# Minibinder variants against an FCP1 homology domain-containing protein

The target was an FCP1 homology domain-containing protein, with this sequence: MKPWTNTKIALDFDETYTVHPDMWNLIVPLMESHGCEVRFVTYRYENAPGNSDIRAAAEKLGIQIIFCNYFQKAQITAIHGWIPDIWIDDMPVLIPVQQQLEGIVQGIKRSDRVEEIQKMTSTLREAARKLNNISERLK

The starting binder had this sequence: SPEELARELARIAARMPDSPMRVTIEVDGLERRLDPDVSPAEVILAVIAALIQARRARRGEPPLPFFRRR

Modelled complex:
């Protein structure tokens, strides 16, 4: 059995694969040769014109495409019975988490869970600082 | 061995030309946001970290500090 069997990787196409297709064309087959399963997971509509690029890329890589038809990707992959272990995506989960968490806290400030949410926010900020330090060392 | 994939990915990372990217990697509810203008090499290193994290999560091991709760 290959060492990475059952490792499922959801790879975004637009603004992820398309920014550096040569890189993905090298590493996707390598990961699959070790047992990973990679699929494109895209917001695109399946029946729209203009899908020849993603279909050609998927054919070249020998991978499947999940078209989410503008629905949430996690919901659509679950409907397909394929739950990714790893998501690679350019979507705005990249908006600074700290500002979004603070906005959420302000919106529910009077709940009986305010103190717990504030502790979570502080914990996430601390973890982010530690991960940034380790990221610098990984370079 | 599981380590061999990471070594092969690292060799590819060492050869990548500079070309800015933006990506978020999420593993089991943990994420790592890579800032705009990261290199392909940095993305590959983050993919290596994601593979290790996915394996640690299956084993019930503590998460890598590289990732944080979303």
């Amino acid at each position: 059995m290959k060492p990475w069997t059952n490792t499922k990787i959801a790879l975004d196409f637009d603004e992820t694969y398309t920014v550096h297709p040569d890189m993905w064309n090298l590493i996707v087959p390598l990961m699959e040769s070790h047992g990973c399963e990679v699929r494109f997971v895209t917001y695109r509509y399946e029946n729209a014109p203009g899908n020849s690029d993603i279909r050609a890329a998927a054919e070249k890589l020998g991978i499947q495409i999940i078209f989410c038809n503008y629905f949430q990707k996690a919901q659509i992959t679950a409907i397909h019975g394929w739950i990714p272990d790893i998501w690679i995506d350019d979507m705005p989960v990249l908006i600074p988490v700290q500002q979004q968490l603070e906005g959420i806290v302000q919106g529910i400030k009077r709940s009986d869970r305010v103190e717990e949410i504030q502790k979570m926010t502080s914990t996430l900020r601390e973890a982010a600082r530690k991960l940034n330090n380790i990221s610098e060392r990984l370079k | 061995s599981p380590e061999e994939l990471a070594r092969e990915l690292a060799r590819i990372a060492a050869r990548m030309p500079d070309s800015p990217m933006r990506v978020t990697i999420e593993v089991d509810g943990l994420e790592r946001r890579l800032d705009p203008d990261v290199s392909p090499a940095e993305v590959i290193l983050a993919v290596i970290a994601a593979l290790i994290q996915a394996r640690r999560a299956r084993r019930g091991e503590p998460p890598l500090p590289f990732f944080r709760r979303r």

Every structure here was computed, and every statement about binding rests on a prediction for the modelled interface, not on a measurement.

1. E31K/E42M likely made the binder neither tighter nor looser than the starting design. Neither glutamate had a persistent contact with the target. K31, on the binder's second strand, only grazed target I104, and M42, on its second helix, found no steady partner. Both changes seemed too peripheral to matter, and the starting design remained the current lead.

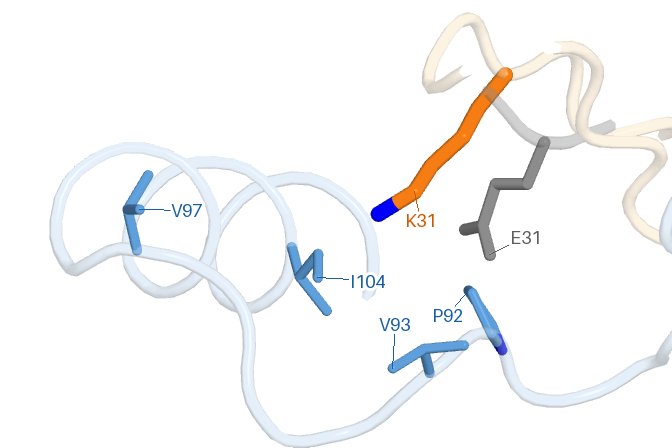
E31K near target P92, V93, V97 and I104, with the old side chain gray, the new one orange and target residues blue, as in all the close-ups. Dashes in these pictures mark polar contacts in a single prediction; the description keeps to bonds found in a majority of the models.

2. We looked at S1E/E42G, and the predicted call was no real effect on binding. At the binder's N-terminus, glutamate brushed target P3 just as serine had. Position 42 stayed out of the interface, and even glycine, usually costly in a helix, was tolerated there in this pairing. We kept neither change.

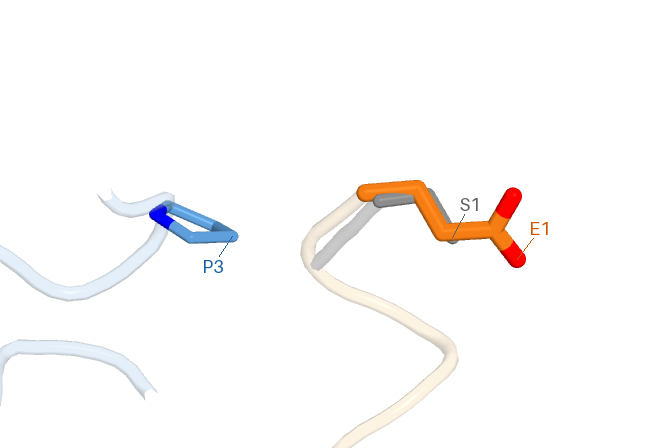
S1E beside target P3.

3. The binder bearing L51W was predicted to stick to the target far worse than the current lead. L51, on the second helix, had nestled against target W4 and I86. With tryptophan there, no reliable bound arrangement emerged, so we had no new contacts to read. The likely explanation is that this hydrophobic spot had room for leucine but not for a large, rigid indole ring. Leucine stayed.

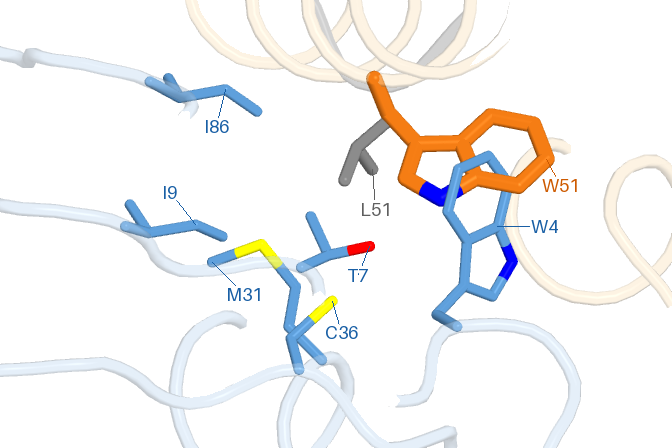
L51W, with the variant laid onto the earlier design's pose, among target W4, T7, I9, M31, C36 and I86.

4. F67E likely left binding about as tight as in the current lead. F67, in the binder's C-terminal tail, had no lasting contact, and the glutamate only skimmed target E102. The binder shifted and its I25 came to rest against target I88, without any evident benefit. Losing an aromatic ring apparently cost little where that ring was not engaging the target. The lead was unchanged.

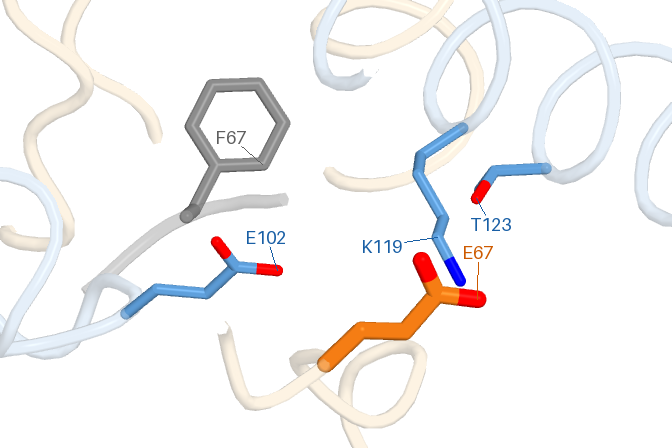
F67E near target E102, K119 and T123, with the old binder laid onto the new pose.

5. For L34H, the predicted call was enhanced binding. This position lay on the binder's second strand, and neither leucine nor histidine held a steady contact with the target. The pose moved, binder P40 lost touch with target M23, and binder R58 lost its salt bridge to target D85. These contacts did not explain the gain, although an indirect effect on the binder's shape or placement was possible. This variant became the current lead.

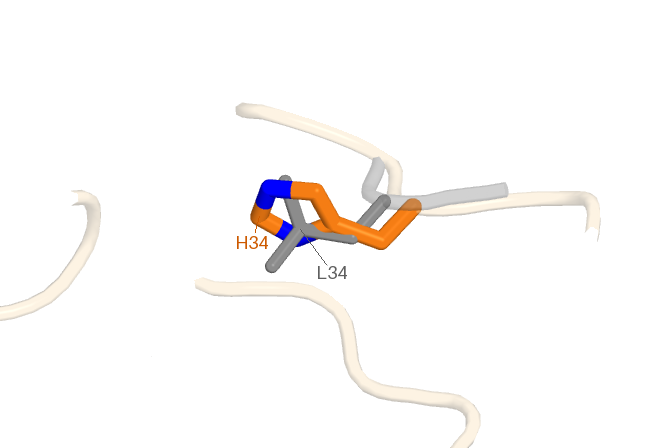
L34H, with the old binder laid onto the new pose and no target residue close enough to be drawn.

6. The binder bearing E4A was expected to hold the target about as well as the current lead. On the first helix, E4 only brushed the target's H34, and alanine did the same. The salt bridge from binder R58 to target D85 returned, which suggested that this bridge alone was not enough to improve matters. We did not carry E4A forward.

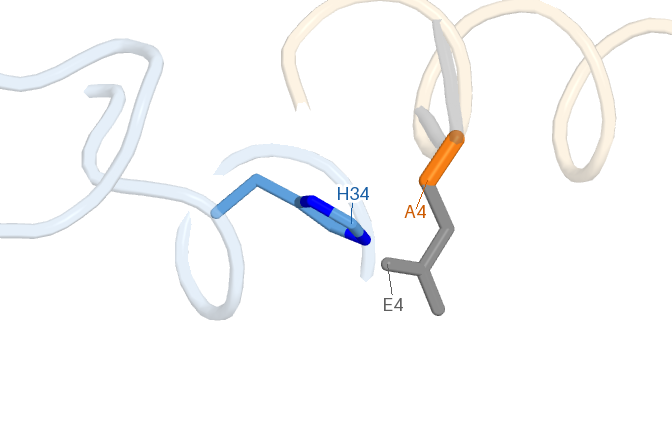
E4A beside the target's H34.

7. P36D/Q53N likely made the binder tighter than the current lead. Position 36 sat in a loop and position 53 on the second helix, and neither had a stable target contact before or after. The pose shifted and the bridge from binder R58 to target D85 re-formed, but we had just seen that happen without a gain. The contacts therefore offered no clear cause, and we could not divide the credit between the changes. Both joined L34H in the current lead.

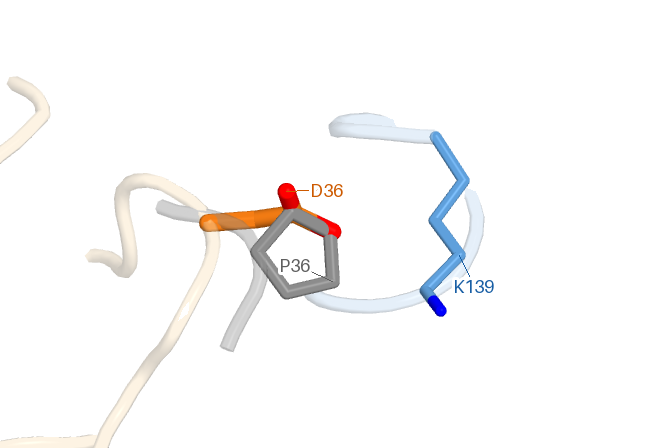
P36D with target K139.

8. We looked at E4A on this new background, and the predicted call was essentially unchanged binding. Here E4 lay properly against the target's H34, and alanine reduced that to a glancing touch. Giving up most of the contact made no evident difference, so the glutamate appeared to contribute little. The current lead kept E4.

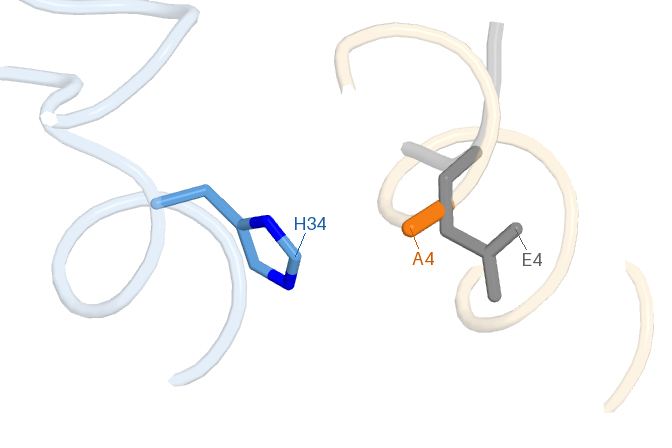
E4A on the updated binder, next to the target's H34.

9. The binder bearing V38T was predicted to stick better than the current lead. This loop residue, just ahead of the second helix, had no steady target contact as either valine or threonine. Threonine has nearly the shape of valine but carries a hydroxyl, which can help cap the start of a helix. That might have settled the binder's fold, but it was only a conjecture, since the pose shifted without any contact to account for the gain. V38T was added to the current lead.

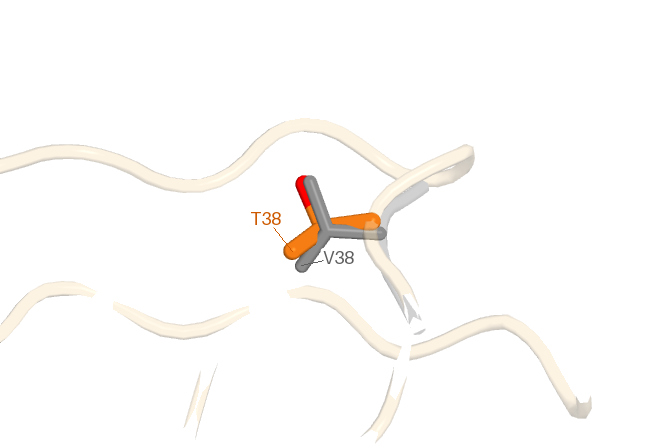
V38T, with the old binder laid onto the new pose and no target residue near enough to show.

10. E26Y/R70F likely made the binder much looser than the current lead. E26, on the first strand, had a backbone-to-backbone hydrogen bond with target W87. Tyrosine preserved it and added side-chain contact with target W87 and I104. At the C-terminus, R70 had hydrogen-bonded to the backbone of target V93, whereas phenylalanine found no regular partner. Binder I12 also came away from target L26, and binder V27 from target I86. The lost hydrogen bond or a displacement by the bulky tyrosine could have been responsible, and the variant did not separate them. We dropped both changes.

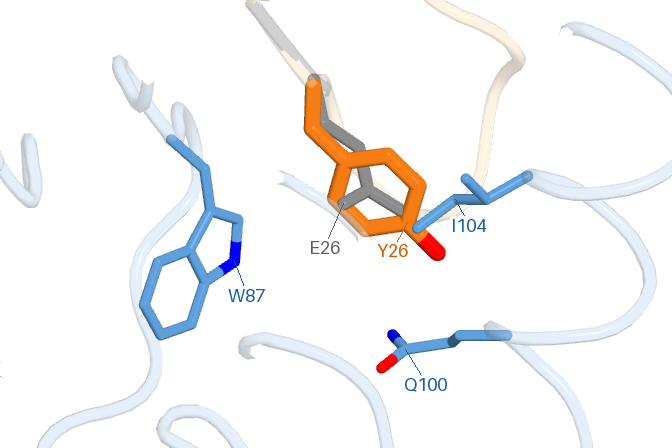
E26Y near target W87, Q100 and I104, with the old binder laid onto the new pose.

11. With R55H, the predicted call was reduced binding. R55, on the second helix, had leaned on target W4 while hydrogen-bonding to the backbone of target P3. Histidine still met W4 but lost the hydrogen bond, probably because it lacked arginine's reach. Binder P2 also lost its backbone hydrogen bond to W4, and a new contact between binder R58 and target T7 did not compensate. We inferred that arginine helped secure the target's N-terminal loop, and it stayed in the lead.

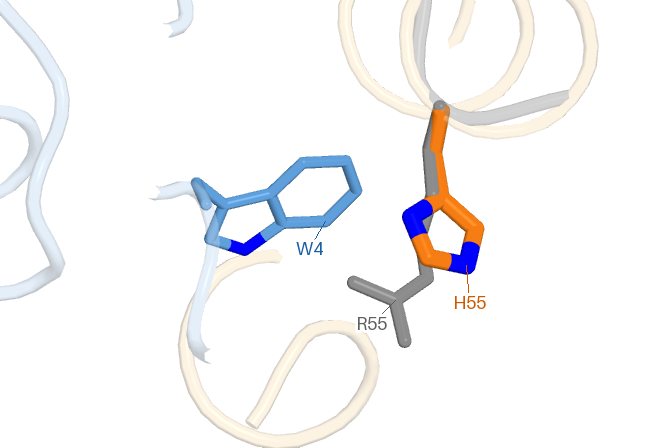
R55H beside target W4, with the old binder laid onto the new pose.

12. The binder bearing R7K/R59Y was modelled as sticking about as well as the current lead. Neither arginine had a persistent contact. K7, on the first helix, now met target T123, while Y59, on the second, lay against target S111 and R113 and hydrogen-bonded to the latter. In the shifted pose, binder P2, E3 and A6 also reached target E116, K119 and T123, respectively. These additions lay outside the main site and brought no net gain, so we kept neither change.

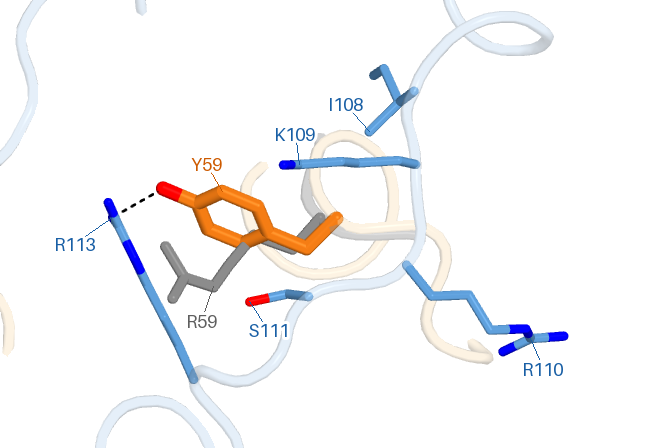
R59Y near target I108, K109, R110, S111 and R113, with the old binder laid onto the new pose.

13. R56Q likely made the binder neither tighter nor looser than the current lead. R56, on the second helix, had only grazed target K130, and glutamine made no consistent contact. Binder I52 and L64 picked up target L124 as the pose moved. Unlike its neighbor R55, this arginine seemed dispensable, but replacing it offered no advantage and the lead stood.

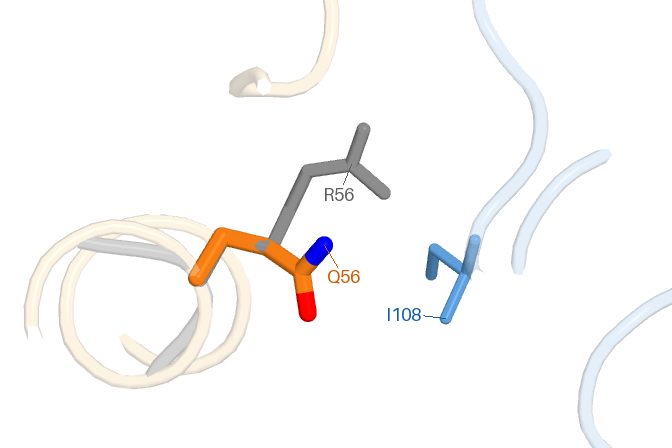
R56Q with target I108, with the old binder laid onto the new pose.

14. We looked at S1L/I25L, and the predicted call was weaker binding. Position 1 still just brushed target P3. On the first strand, leucine at 25 rested on target I88 as isoleucine had, and binder P40 regained target M23, so the contacts did not explain the decline. Isoleucine's branching near the backbone generally suits a strand better than leucine's shape does, which made I25L a plausible cause, but it was not tested alone. Both changes were discarded.

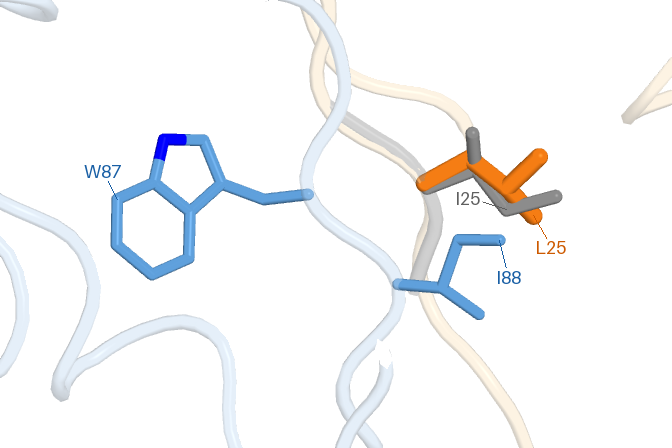
I25L beside target W87 and I88, with the old binder laid onto the new pose.

15. The binder bearing R22H/A50M was predicted to hold the target far worse than the current lead. In the loop before the first strand, R22 had lightly touched target E15 and D90, whereas histidine grazed E15 and V19. On the second helix, both alanine and methionine at 50 contacted target I86. Binder V43 gained target M23, but binder L9, M21 and V23 lost their contacts with target M31, M23 and I88, respectively. The longer methionine may have wedged the hydrophobic surfaces apart, though removing a positive charge near acidic target residues could also have hurt. We retained R22 and A50.

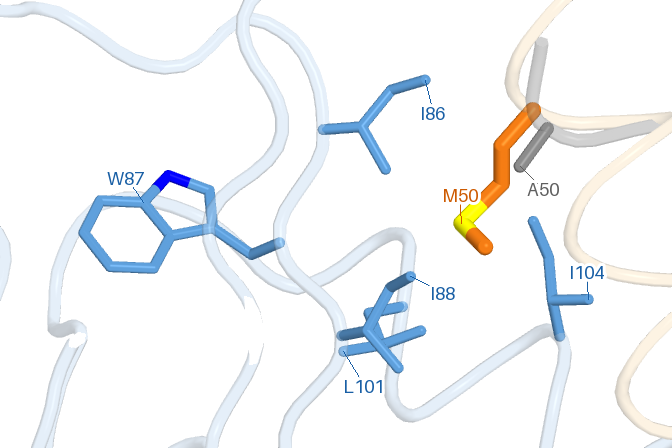
A50M among target I86, W87, I88, L101 and I104, with the old binder laid onto the new pose.

16. R59Q likely left the binder about as tight as the current lead. Where arginine had no steady partner, glutamine skimmed target R110, S111, R113 and I117, and binder A49 and F66 came against target L124. As with tyrosine at this position, extra contact with that outlying region did not appear to help. The change was not adopted.

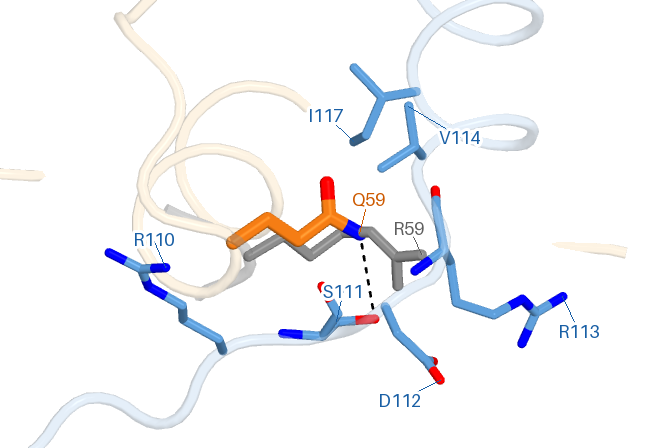
R59Q near target R110, S111, D112, R113, V114 and I117, with the old binder laid onto the new pose.

17. For E26P, the predicted call was greatly reduced binding. Proline still touched target W87, but the backbone hydrogen bond that E26 had made with it was gone, as was the contact between binder V27 and target I86. Proline has no backbone NH to donate and fits poorly in a strand, so it probably disrupted the pairing with the target. The tyrosine variant had kept that bond yet also lost the V27 contact, hinting that the seating of the whole strand mattered. E26 stayed.

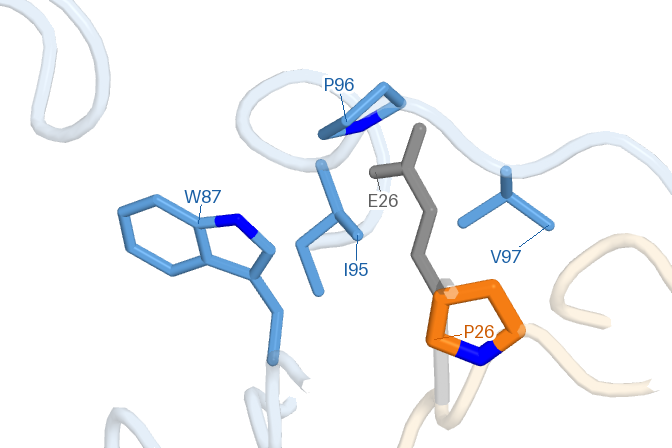
E26P near target W87, I95, P96 and V97, with the old binder laid onto the new pose.

The best design overall was the lead from variant 9, carrying L34H/P36D/V38T/Q53N. It was predicted to bind far better than the start, with a confidently modelled interface, although none of its changed residues held a steady target contact.

Its sequence was: SPEELARELARIAARMPDSPMRVTIEVDGLERRHDDDTSPAEVILAVIAALINARRARRGEPPLPFFRRR

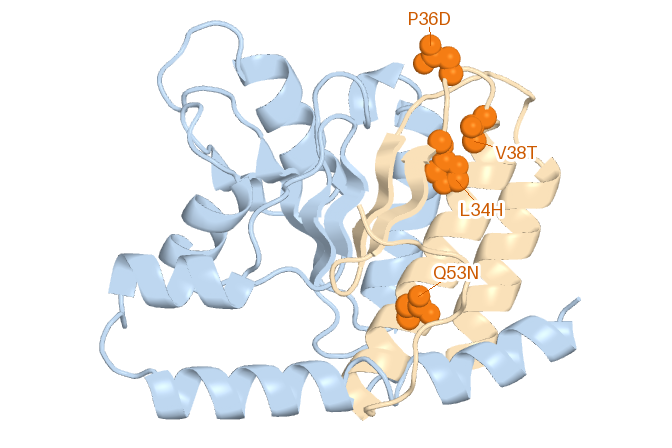
The whole final complex, with the target pale blue, the binder pale orange and the side chains that differ from the start as orange spheres.

So what did this target want? The predictions favored a hydrophobic face joined to a paired strand. Binder L5, L9, I12, M16, M21, V43 and I44 covered the target's helical patch of M23, W24, L26, I27, L30 and M31, though we never varied them. Binder T24 and E26 paired through their backbones with target D89 and W87, while V23, I25 and V27 set branched nonpolar side chains against target I88 and I86. Beside target I86 and W4, the favored arrangement was a small alanine at 50 and a leucine at 51. At the rim, arginines at 55, 58 and 70 reached the backbone of target P3, N6 and V93, respectively, with the clearest support for R55.

The predictions argued against tryptophan at 51, proline at 26 and histidine at 55, and against E26Y/R70F, R22H/A50M and S1L/I25L as pairs. Added contact with the target's C-terminal region brought no computed benefit. What they favored was keeping the central contacts intact and making modest polar changes away from the interface, at positions 34 and 38 and at 36 and 53 together.